# An antibody Fv against PTS sugar transporter subunit IIA

Target, PTS sugar transporter subunit IIA from Lactobacillales: MEILITSHGGLCTGILESYEMLAGQPVGITALPLNQTDTGEYQQRLSQIMETKHEDGLLILCDIVAGTPYNESFKGFLRYPDDIRVVSGLNLAMLLEAGLALNSVSNLEDLANLAQAAAIASVVQPDTNETEGEDTEIDF

Starting Fv: VH: EVQLVESGGGLIQPGGSLRLSCAASGLTSNWLYMSWVRQAPGKGLEWVSVLNFDGNTKYAGSVKGRFTISRDNSKNTLYLQMNSLRAEDTAVYYCARNTVLGAFAVWGQGTTVTVSS VL: DIQMTQSPSSLSASVGDRVTITCRASQSIRVILNWYQQKPGKAPKLLIYAASILLSGVPSRFSGSGSGTDFTLTISSLQPEDFATYYCQQGRYLRGYTFGPGTKVDIK

Modelled complex:
Amino acid sequence: MEILITSHGGLCTGILESYEMLAGQPVGITALPLNQTDTGEYQQRLSQIMETKHEDGLLILCDIVAGTPYNESFKGFLRYPDDIRVVSGLNLAMLLEAGLALNSVSNLEDLANLAQAAAIASVVQPDTNETEGEDTEIDF
Amino acid sequence: EVQLVESGGGLIQPGGSLRLSCAASGLTSNWLYMSWVRQAPGKGLEWVSVLNFDGNTKYAGSVKGRFTISRDNSKNTLYLQMNSLRAEDTAVYYCARNTVLGAFAVWGQGTTVTVSS
Amino acid sequence: DIQMTQSPSSLSASVGDRVTITCRASQSIRVILNWYQQKPGKAPKLLIYAASILLSGVPSRFSGSGSGTDFTLTISSLQPEDFATYYCQQGRYLRGYTFGPGTKVDIK
Repeated sequence: MEILITSHGGLCTGILESYEMLAGQPVGITALPLNQTDTGEYQQRLSQIMETKHEDGLLILCDIVAGTPYNESFKGFLRYPDDIRVVSGLNLAMLLEAGLALNSVSNLEDLANLAQAAAIASVVQPDTNETEGEDTEIDF
Repeated sequence: EVQLVESGGGLIQPGGSLRLSCAASGLTSNWLYMSWVRQAPGKGLEWVSVLNFDGNTKYAGSVKGRFTISRDNSKNTLYLQMNSLRAEDTAVYYCARNTVLGAFAVWGQGTTVTVSS
Repeated sequence: DIQMTQSPSSLSASVGDRVTITCRASQSIRVILNWYQQKPGKAPKLLIYAASILLSGVPSRFSGSGSGTDFTLTISSLQPEDFATYYCQQGRYLRGYTFGPGTKVDIK
């Protein structure tokens, strides 16, 4: 299985840099940004990636639902429904969890569900109970 | 394939100190989170401490102020310095790699610490 | 701290039985709940991520469900190799991790 991350502009390339900082070499992970003026070239490159990589399972992580990266990836899912999965809401936690689990999770649907769960779980607001109960040496 | 091997366990008197080591091998990526988890004889699992990717730490209340988690990245080794040991610290100590979701996906085989007067 | 409870503390069942183990958190943990199997003398083994996601190599007779505070682990048809103790664990980093007390499953 492999992971493609794709976004409007350089969001996915920035997330990949952060992934490398925390998790090391992004084996099996490719980034494809959409430039504002290259939609046709983007479509060709995305299509080529899906055609060459779908056979072993391809998880596509997109920035937002209903944008061009999502919609074009969804077309690939419709063409190869057993080989491609699409998850929106790309964030660093999503990529960290999915990227490190590539060899631990054997089916694509579970990898997609894991990515979604990690993304949702990582979004928190702190409250006073968490800070009061936390044993940290951080100086506030 | 990631493998974790703990060492440094043994028999110690109350009030004594031990340093546990956890050597990591087969890692193709950096450590995100590493934890120590212990299990007293006939008892359940108890999380002890975690060290994150930036070196920040958290401790269970039962060991706070007595135990220190640390790492040496050049040796791919995690440590647990245990001071002021008590009988209730008697356990098998596991090191484990945990994920963003707090799941302990990789475990060592454990090292036994016995604190006995 | 988030307290975790499990029910039952132990059970005995026959091969082929459906077994259900429940886990309750003292406050919402959304889906950040993991399940482990531990056999005597062995390290624990992660079975289920994030309430419901089976790891590679885990038999399909295992399933997990729940969100918020109430969670279940189900073994649809118990096998002899499922003799073990099962732990739930909440994974919210900011609250520190907590395991449930465990459920021992004995097979006759």

The site was mostly helical, comprising target L22 and A23, the stretch from A93 to A101, and that from D110 to A121. Loops around S104 and E130 flanked it. Each chain is numbered sequentially, without an antibody numbering scheme. All structures and binding effects here were predicted, and none is an experimental finding.

## Light-chain CDR3 and CDR1

When light-chain R92→N and R95→Y were put into CDR3 of the starting design, predicted affinity held. The salt bridge from R92 to target E130 disappeared, and Y95 only grazed that glutamate. Heavy-chain K58 meanwhile reached target D139.

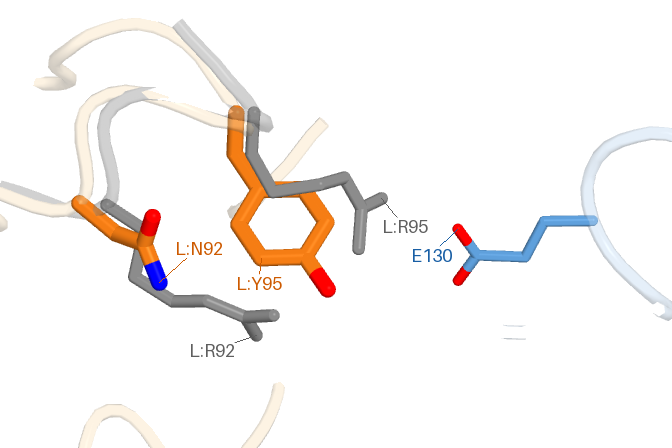
Light-chain R92→N and R95→Y beside E130, with old side chains gray, new ones orange and target residues blue. These views use one predicted model apiece and draw its polar contacts as dashes; a bond that most other predictions lack is treated as absent in the text.

The complex bearing light-chain R30→Y was predicted to be tighter than the starting one. In CDR1, arginine had hydrogen-bonded to the backbone of target I120 and V123, whereas tyrosine lay against A117 and I120. A ring probably suited this nonpolar helix face better. This variant became the current lead.

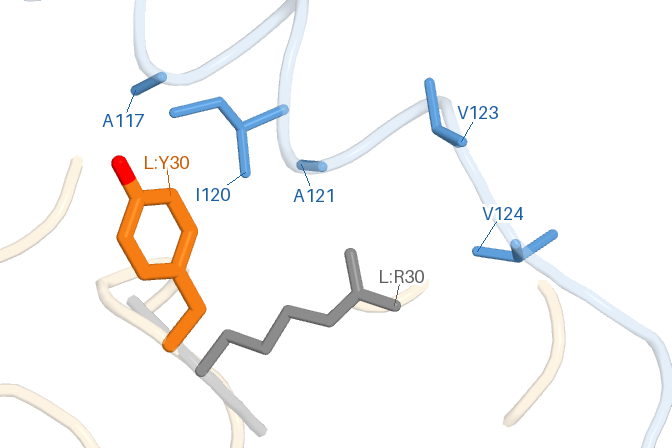
Light-chain R30→Y with target A117, I120, A121 and V123.

## Heavy-chain loops around E97 and L100

Judged against the current lead, heavy-chain L32→P conferred no change in predicted binding. This CDR1 leucine had touched target L22, L96 and L100, while proline scarcely reached L100. The Fv shifted, and heavy-chain W31 settled onto target L100 and A101, perhaps compensating.

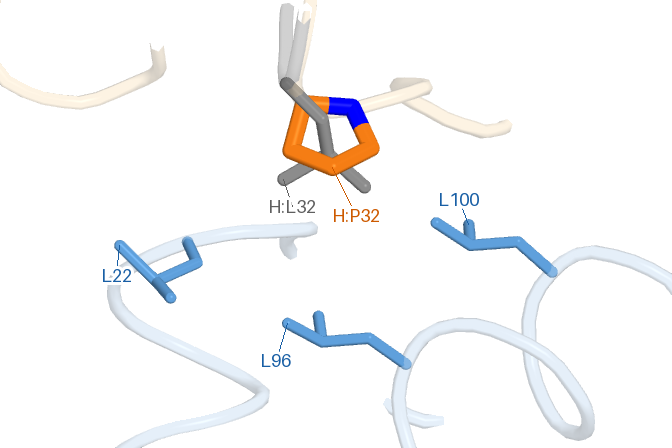
Heavy-chain L32→P with target L22, L96 and L100.

For the variant combining heavy-chain T99→V with light-chain A50→S and L55→I, the modelled interface bound no differently. Valine in CDR3 traded threonine's hydrogen bond to target E97 for packing against E97 and L100. The two light-chain CDR2 residues only brushed the target.

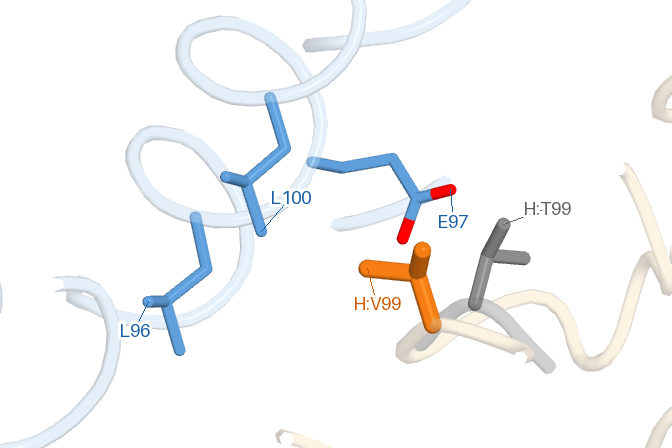
Heavy-chain T99→V with target L96, E97 and L100.

Carrying heavy-chain L101→N, the binder was predicted to bind worse than the current lead. This CDR3 leucine had rested on target E97, A117 and A118. Asparagine added a hydrogen bond to E97 but lost A117. The bond apparently could not repay the cost of placing an amide against a nonpolar patch.

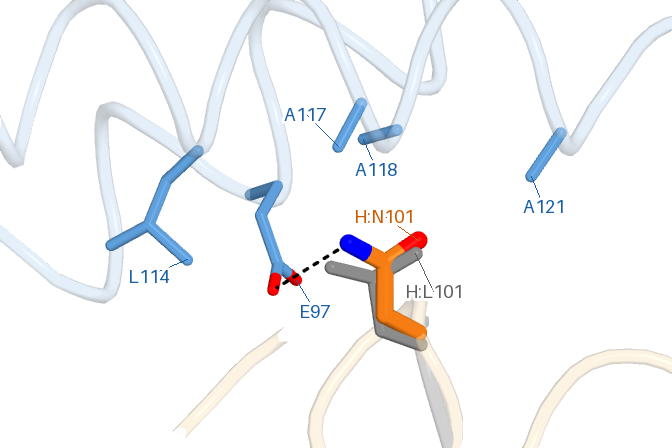
Heavy-chain L101→N with target E97, A117 and A118.

With heavy-chain T99→L put in alone, computed affinity held. Like valine, leucine gave up the hydrogen bond and leaned on target E97 and L100, suggesting that polar and nonpolar contacts were about equally useful here.

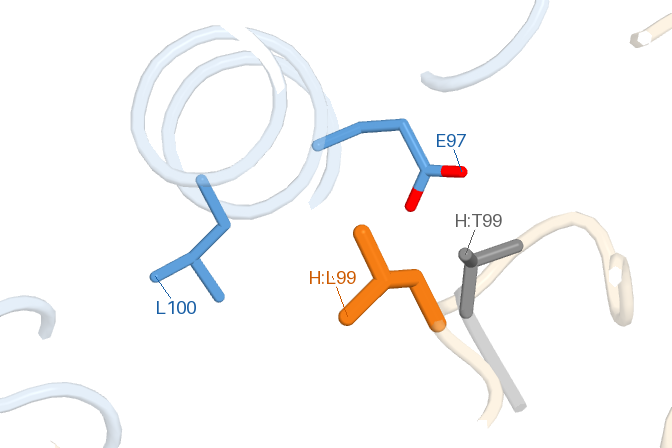
Heavy-chain T99→L with target E97 and L100.

## The flanking target loops and L100

The complex bearing light-chain L94→G was likely no different in strength from the current lead's. This CDR3 leucine had only skimmed target V124 and E130, so glycine had little contact to lose.

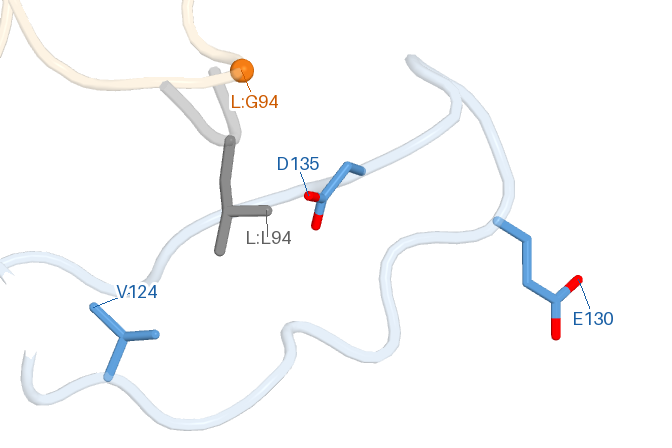
Light-chain L94→G with target V124, E130 and D135.

Judged against the current lead, heavy-chain N98→G with light-chain S56→N conferred improved predicted binding, and both were carried forward. Position 98 in CDR3 had no lasting target contact before or after. In light-chain CDR2, N56 kept serine's backbone bond to target S104, added hydrogen bonds to N103 and S106, and nestled against S104 and V105. An amide can both donate and accept bonds along such a loop, although an indirect contribution from glycine could not be excluded.

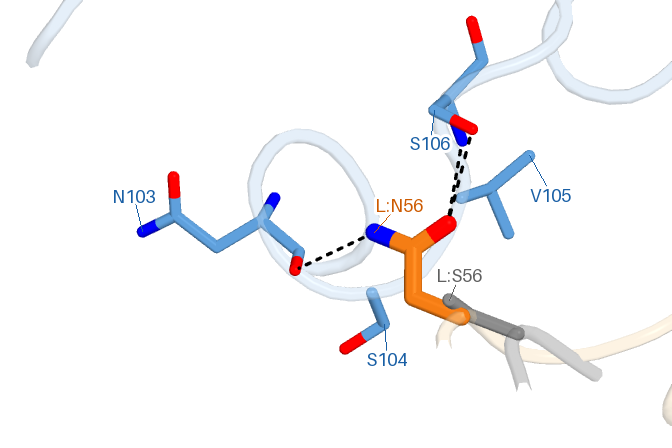
Light-chain S56→N with target N103, S104, V105 and S106.

For the heavy-chain A105→L variant, the interface was computed to bind better, making it the current lead. Alanine at this CDR3 position had made no stable contact, but leucine reached target L100, plausibly burying more hydrophobic surface. Light-chain N56 also gained packing against target S106.

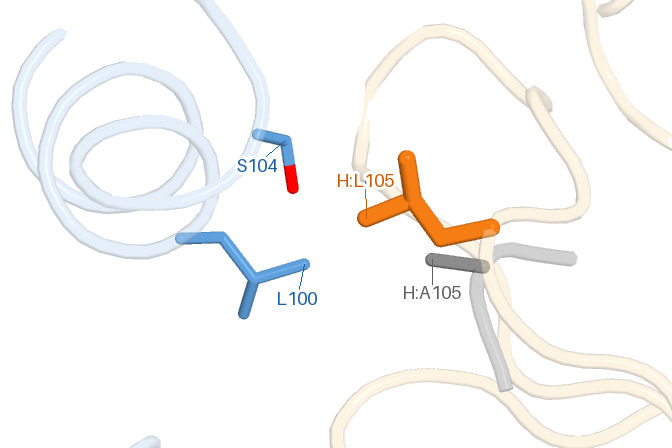
Heavy-chain A105→L with target L100 and S104.

Carrying light-chain R95→S, the binder was expected to bind like the current lead. Serine lost arginine's packing against target E130, again suggesting that this contact was dispensable. Elsewhere, heavy-chain K64 formed a salt bridge with target D135.

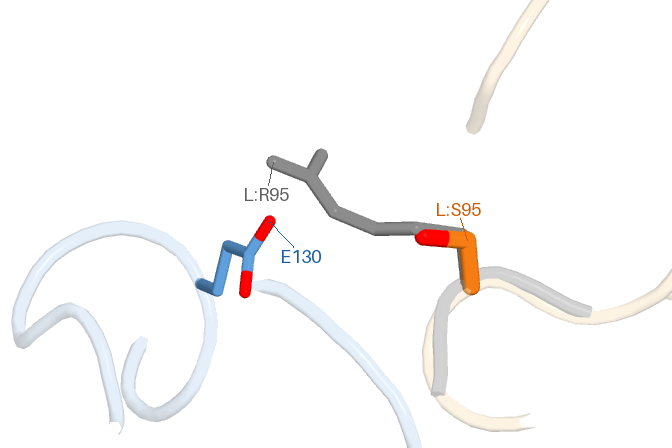
Light-chain R95→S with target E130.

## The L22 patch and the CDR3 loops

When heavy-chain N30→L and light-chain I32→M and R95→K were put in together, predicted affinity rose, and all three joined the current lead. L30 in CDR1 lost asparagine's contacts with target L22 and A23. M32 sat on target A121 as isoleucine had, and K95 turned packing against E130 into a salt bridge. That charge pairing may have helped, but no variant tested any of these replacements alone.

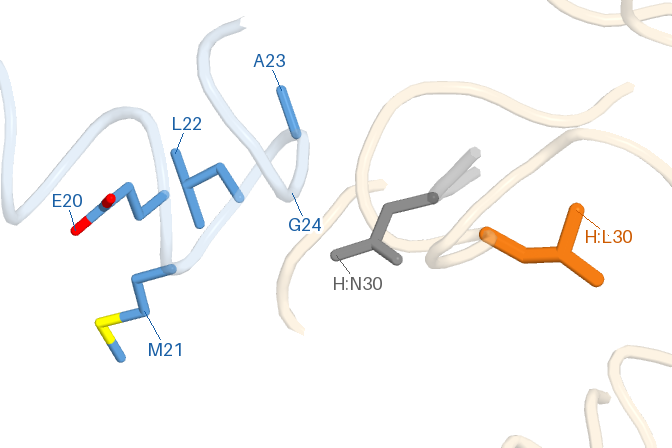
Heavy-chain N30→L with target M21, L22 and A23.

The complex bearing heavy-chain L30→K was likely no tighter or looser than the current lead's. Where leucine had no persistent contact, lysine touched target L22 and A23 and hydrogen-bonded to the backbone of M21 and A23. The contacts did not explain why this brought no benefit.

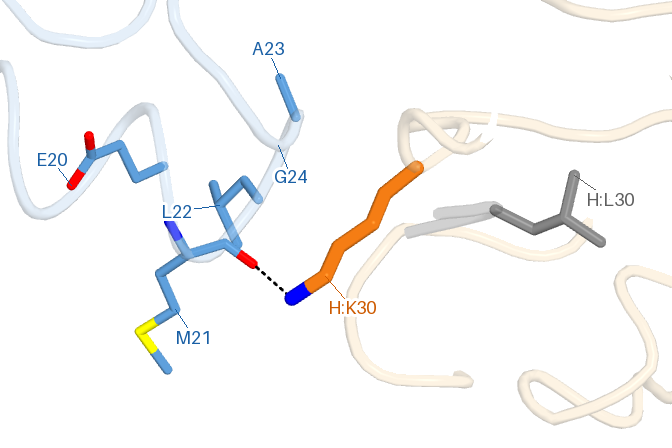
Heavy-chain L30→K with target M21, L22 and A23.

Judged against the current lead, light-chain R92→N alone conferred no change in modelled binding. By then arginine no longer held its salt bridge to target E130, and asparagine found no partner either.

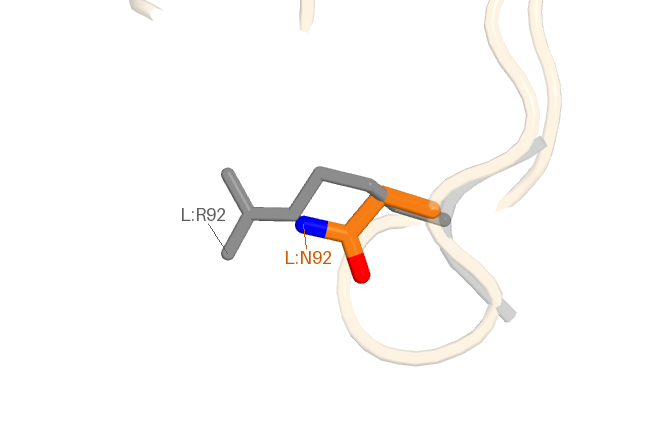
Light-chain R92→N, with no target residue near enough to be drawn.

For the variant with heavy-chain F53→R and L101→F, the interface was predicted to bind far worse. R53 in CDR2 stayed on target L22 and added a hydrogen bond to the backbone of M21. F101 kept target E97 and A118 but exchanged A117 for A121 and S122, and the Fv shifted. The ring may have fitted poorly between the helices, or a charge may have been unwelcome beside L22, and this variant could not distinguish the two.

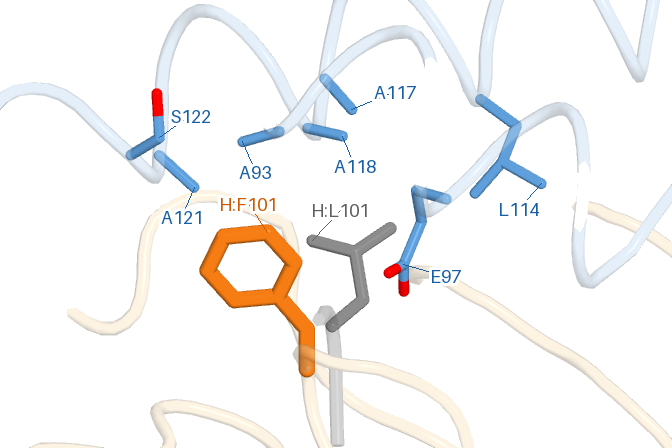
Heavy-chain L101→F with target E97, A117, A118, A121 and S122.

## Around light-chain CDR2 and heavy-chain CDR1

Carrying light-chain Y49→W, the binder was predicted to bind better than the current lead and took its place. This framework tyrosine had hydrogen-bonded to target E97 and packed against E97 and L114. Tryptophan preserved all of that and also covered L100 and A101, so its larger ring probably filled the space between the helices more fully. Heavy-chain K58 also engaged target D139 and F140, and K64 paired with D139.

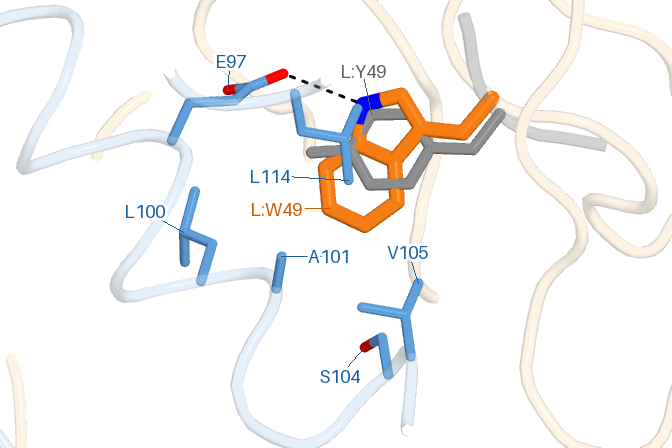
Light-chain Y49→W with target E97, L100, A101 and L114.

When light-chain I53→L, L55→V and K95→G were put in, predicted affinity fell sharply. In CDR2, L53 retained target D110 and L114 and added N113, while position 55 remained marginal to S104. Glycine removed the E130 salt bridge, and the heavy-chain contacts with target D139 and F140 vanished. Position 95 had earlier tolerated tyrosine and serine, so the lost bridge alone was an uncertain explanation. Glycine might also have loosened CDR3.

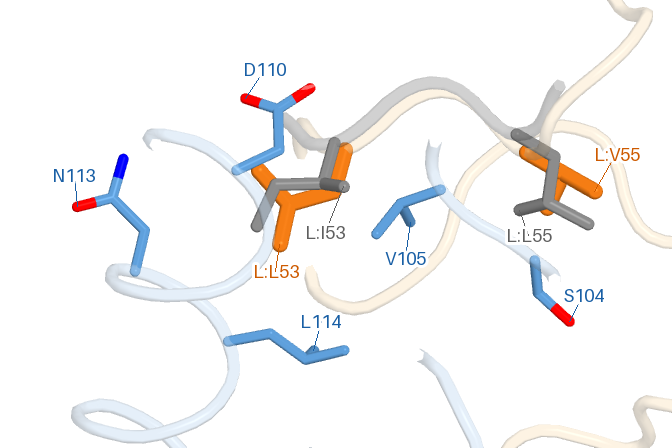
Light-chain I53→L and L55→V with target S104, D110, N113 and L114.

The complex bearing heavy-chain S29→F was likely as tight as the current lead's. This CDR1 serine had touched target A23 and hydrogen-bonded to its backbone. Phenylalanine made no lasting contact, but neighbouring L30 moved onto A23, possibly offsetting the loss.

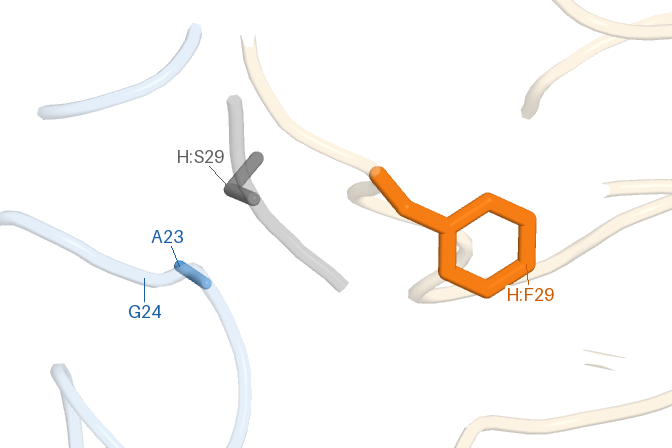
Heavy-chain S29→F with target A23 and G24.

## The whole interface

The best design was the lead established by light-chain Y49→W. It also carried heavy-chain N30→L, N98→G and A105→L, and light-chain R30→Y, I32→M, S56→N and R95→K. Its interface was confidently modelled, and it was predicted to bind far better than the start.

Final Fv: VH: EVQLVESGGGLIQPGGSLRLSCAASGLTSLWLYMSWVRQAPGKGLEWVSVLNFDGNTKYAGSVKGRFTISRDNSKNTLYLQMNSLRAEDTAVYYCARGTVLGAFLVWGQGTTVTVSS VL: DIQMTQSPSSLSASVGDRVTITCRASQSIYVMLNWYQQKPGKAPKLLIWAASILLNGVPSRFSGSGSGTDFTLTISSLQPEDFATYYCQQGRYLKGYTFGPGTKVDIK

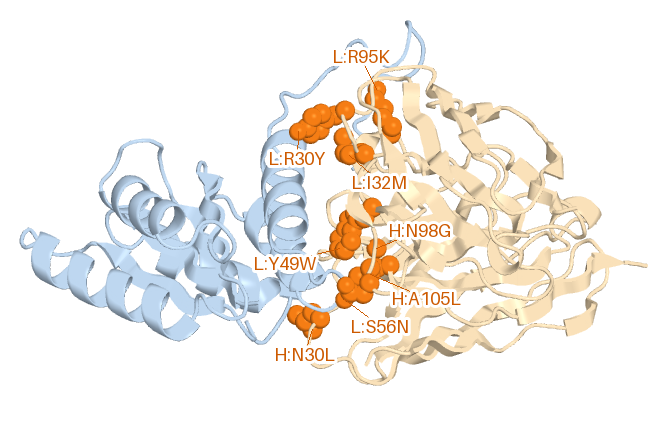
The final complex, with the target pale blue, the binder pale orange and side chains that differ from the start as orange spheres.

The predictions favored hydrophobic coverage of the target's helices. Light-chain Y30 supplied a ring over A117 and I120, and light-chain W49 spanned L100, A101 and L114 while hydrogen-bonding to E97. Leucine was preferred at heavy-chain 101, against A117 and A118, and at heavy-chain 105, although its contact with L100 was not evident in the final model.

Along the target's loops, the favored designs were polar, with light-chain N56 beside S104 to S106 and light-chain K95 opposite E130, though each arrived with other replacements. Heavy-chain 29, 30, 32 and 99 and light-chain 92 and 94 tolerated the changes tried. The predictions argued against asparagine at heavy-chain 101, against pairing phenylalanine there with arginine at heavy-chain 53, and against combining light-chain I53→L, L55→V and K95→G.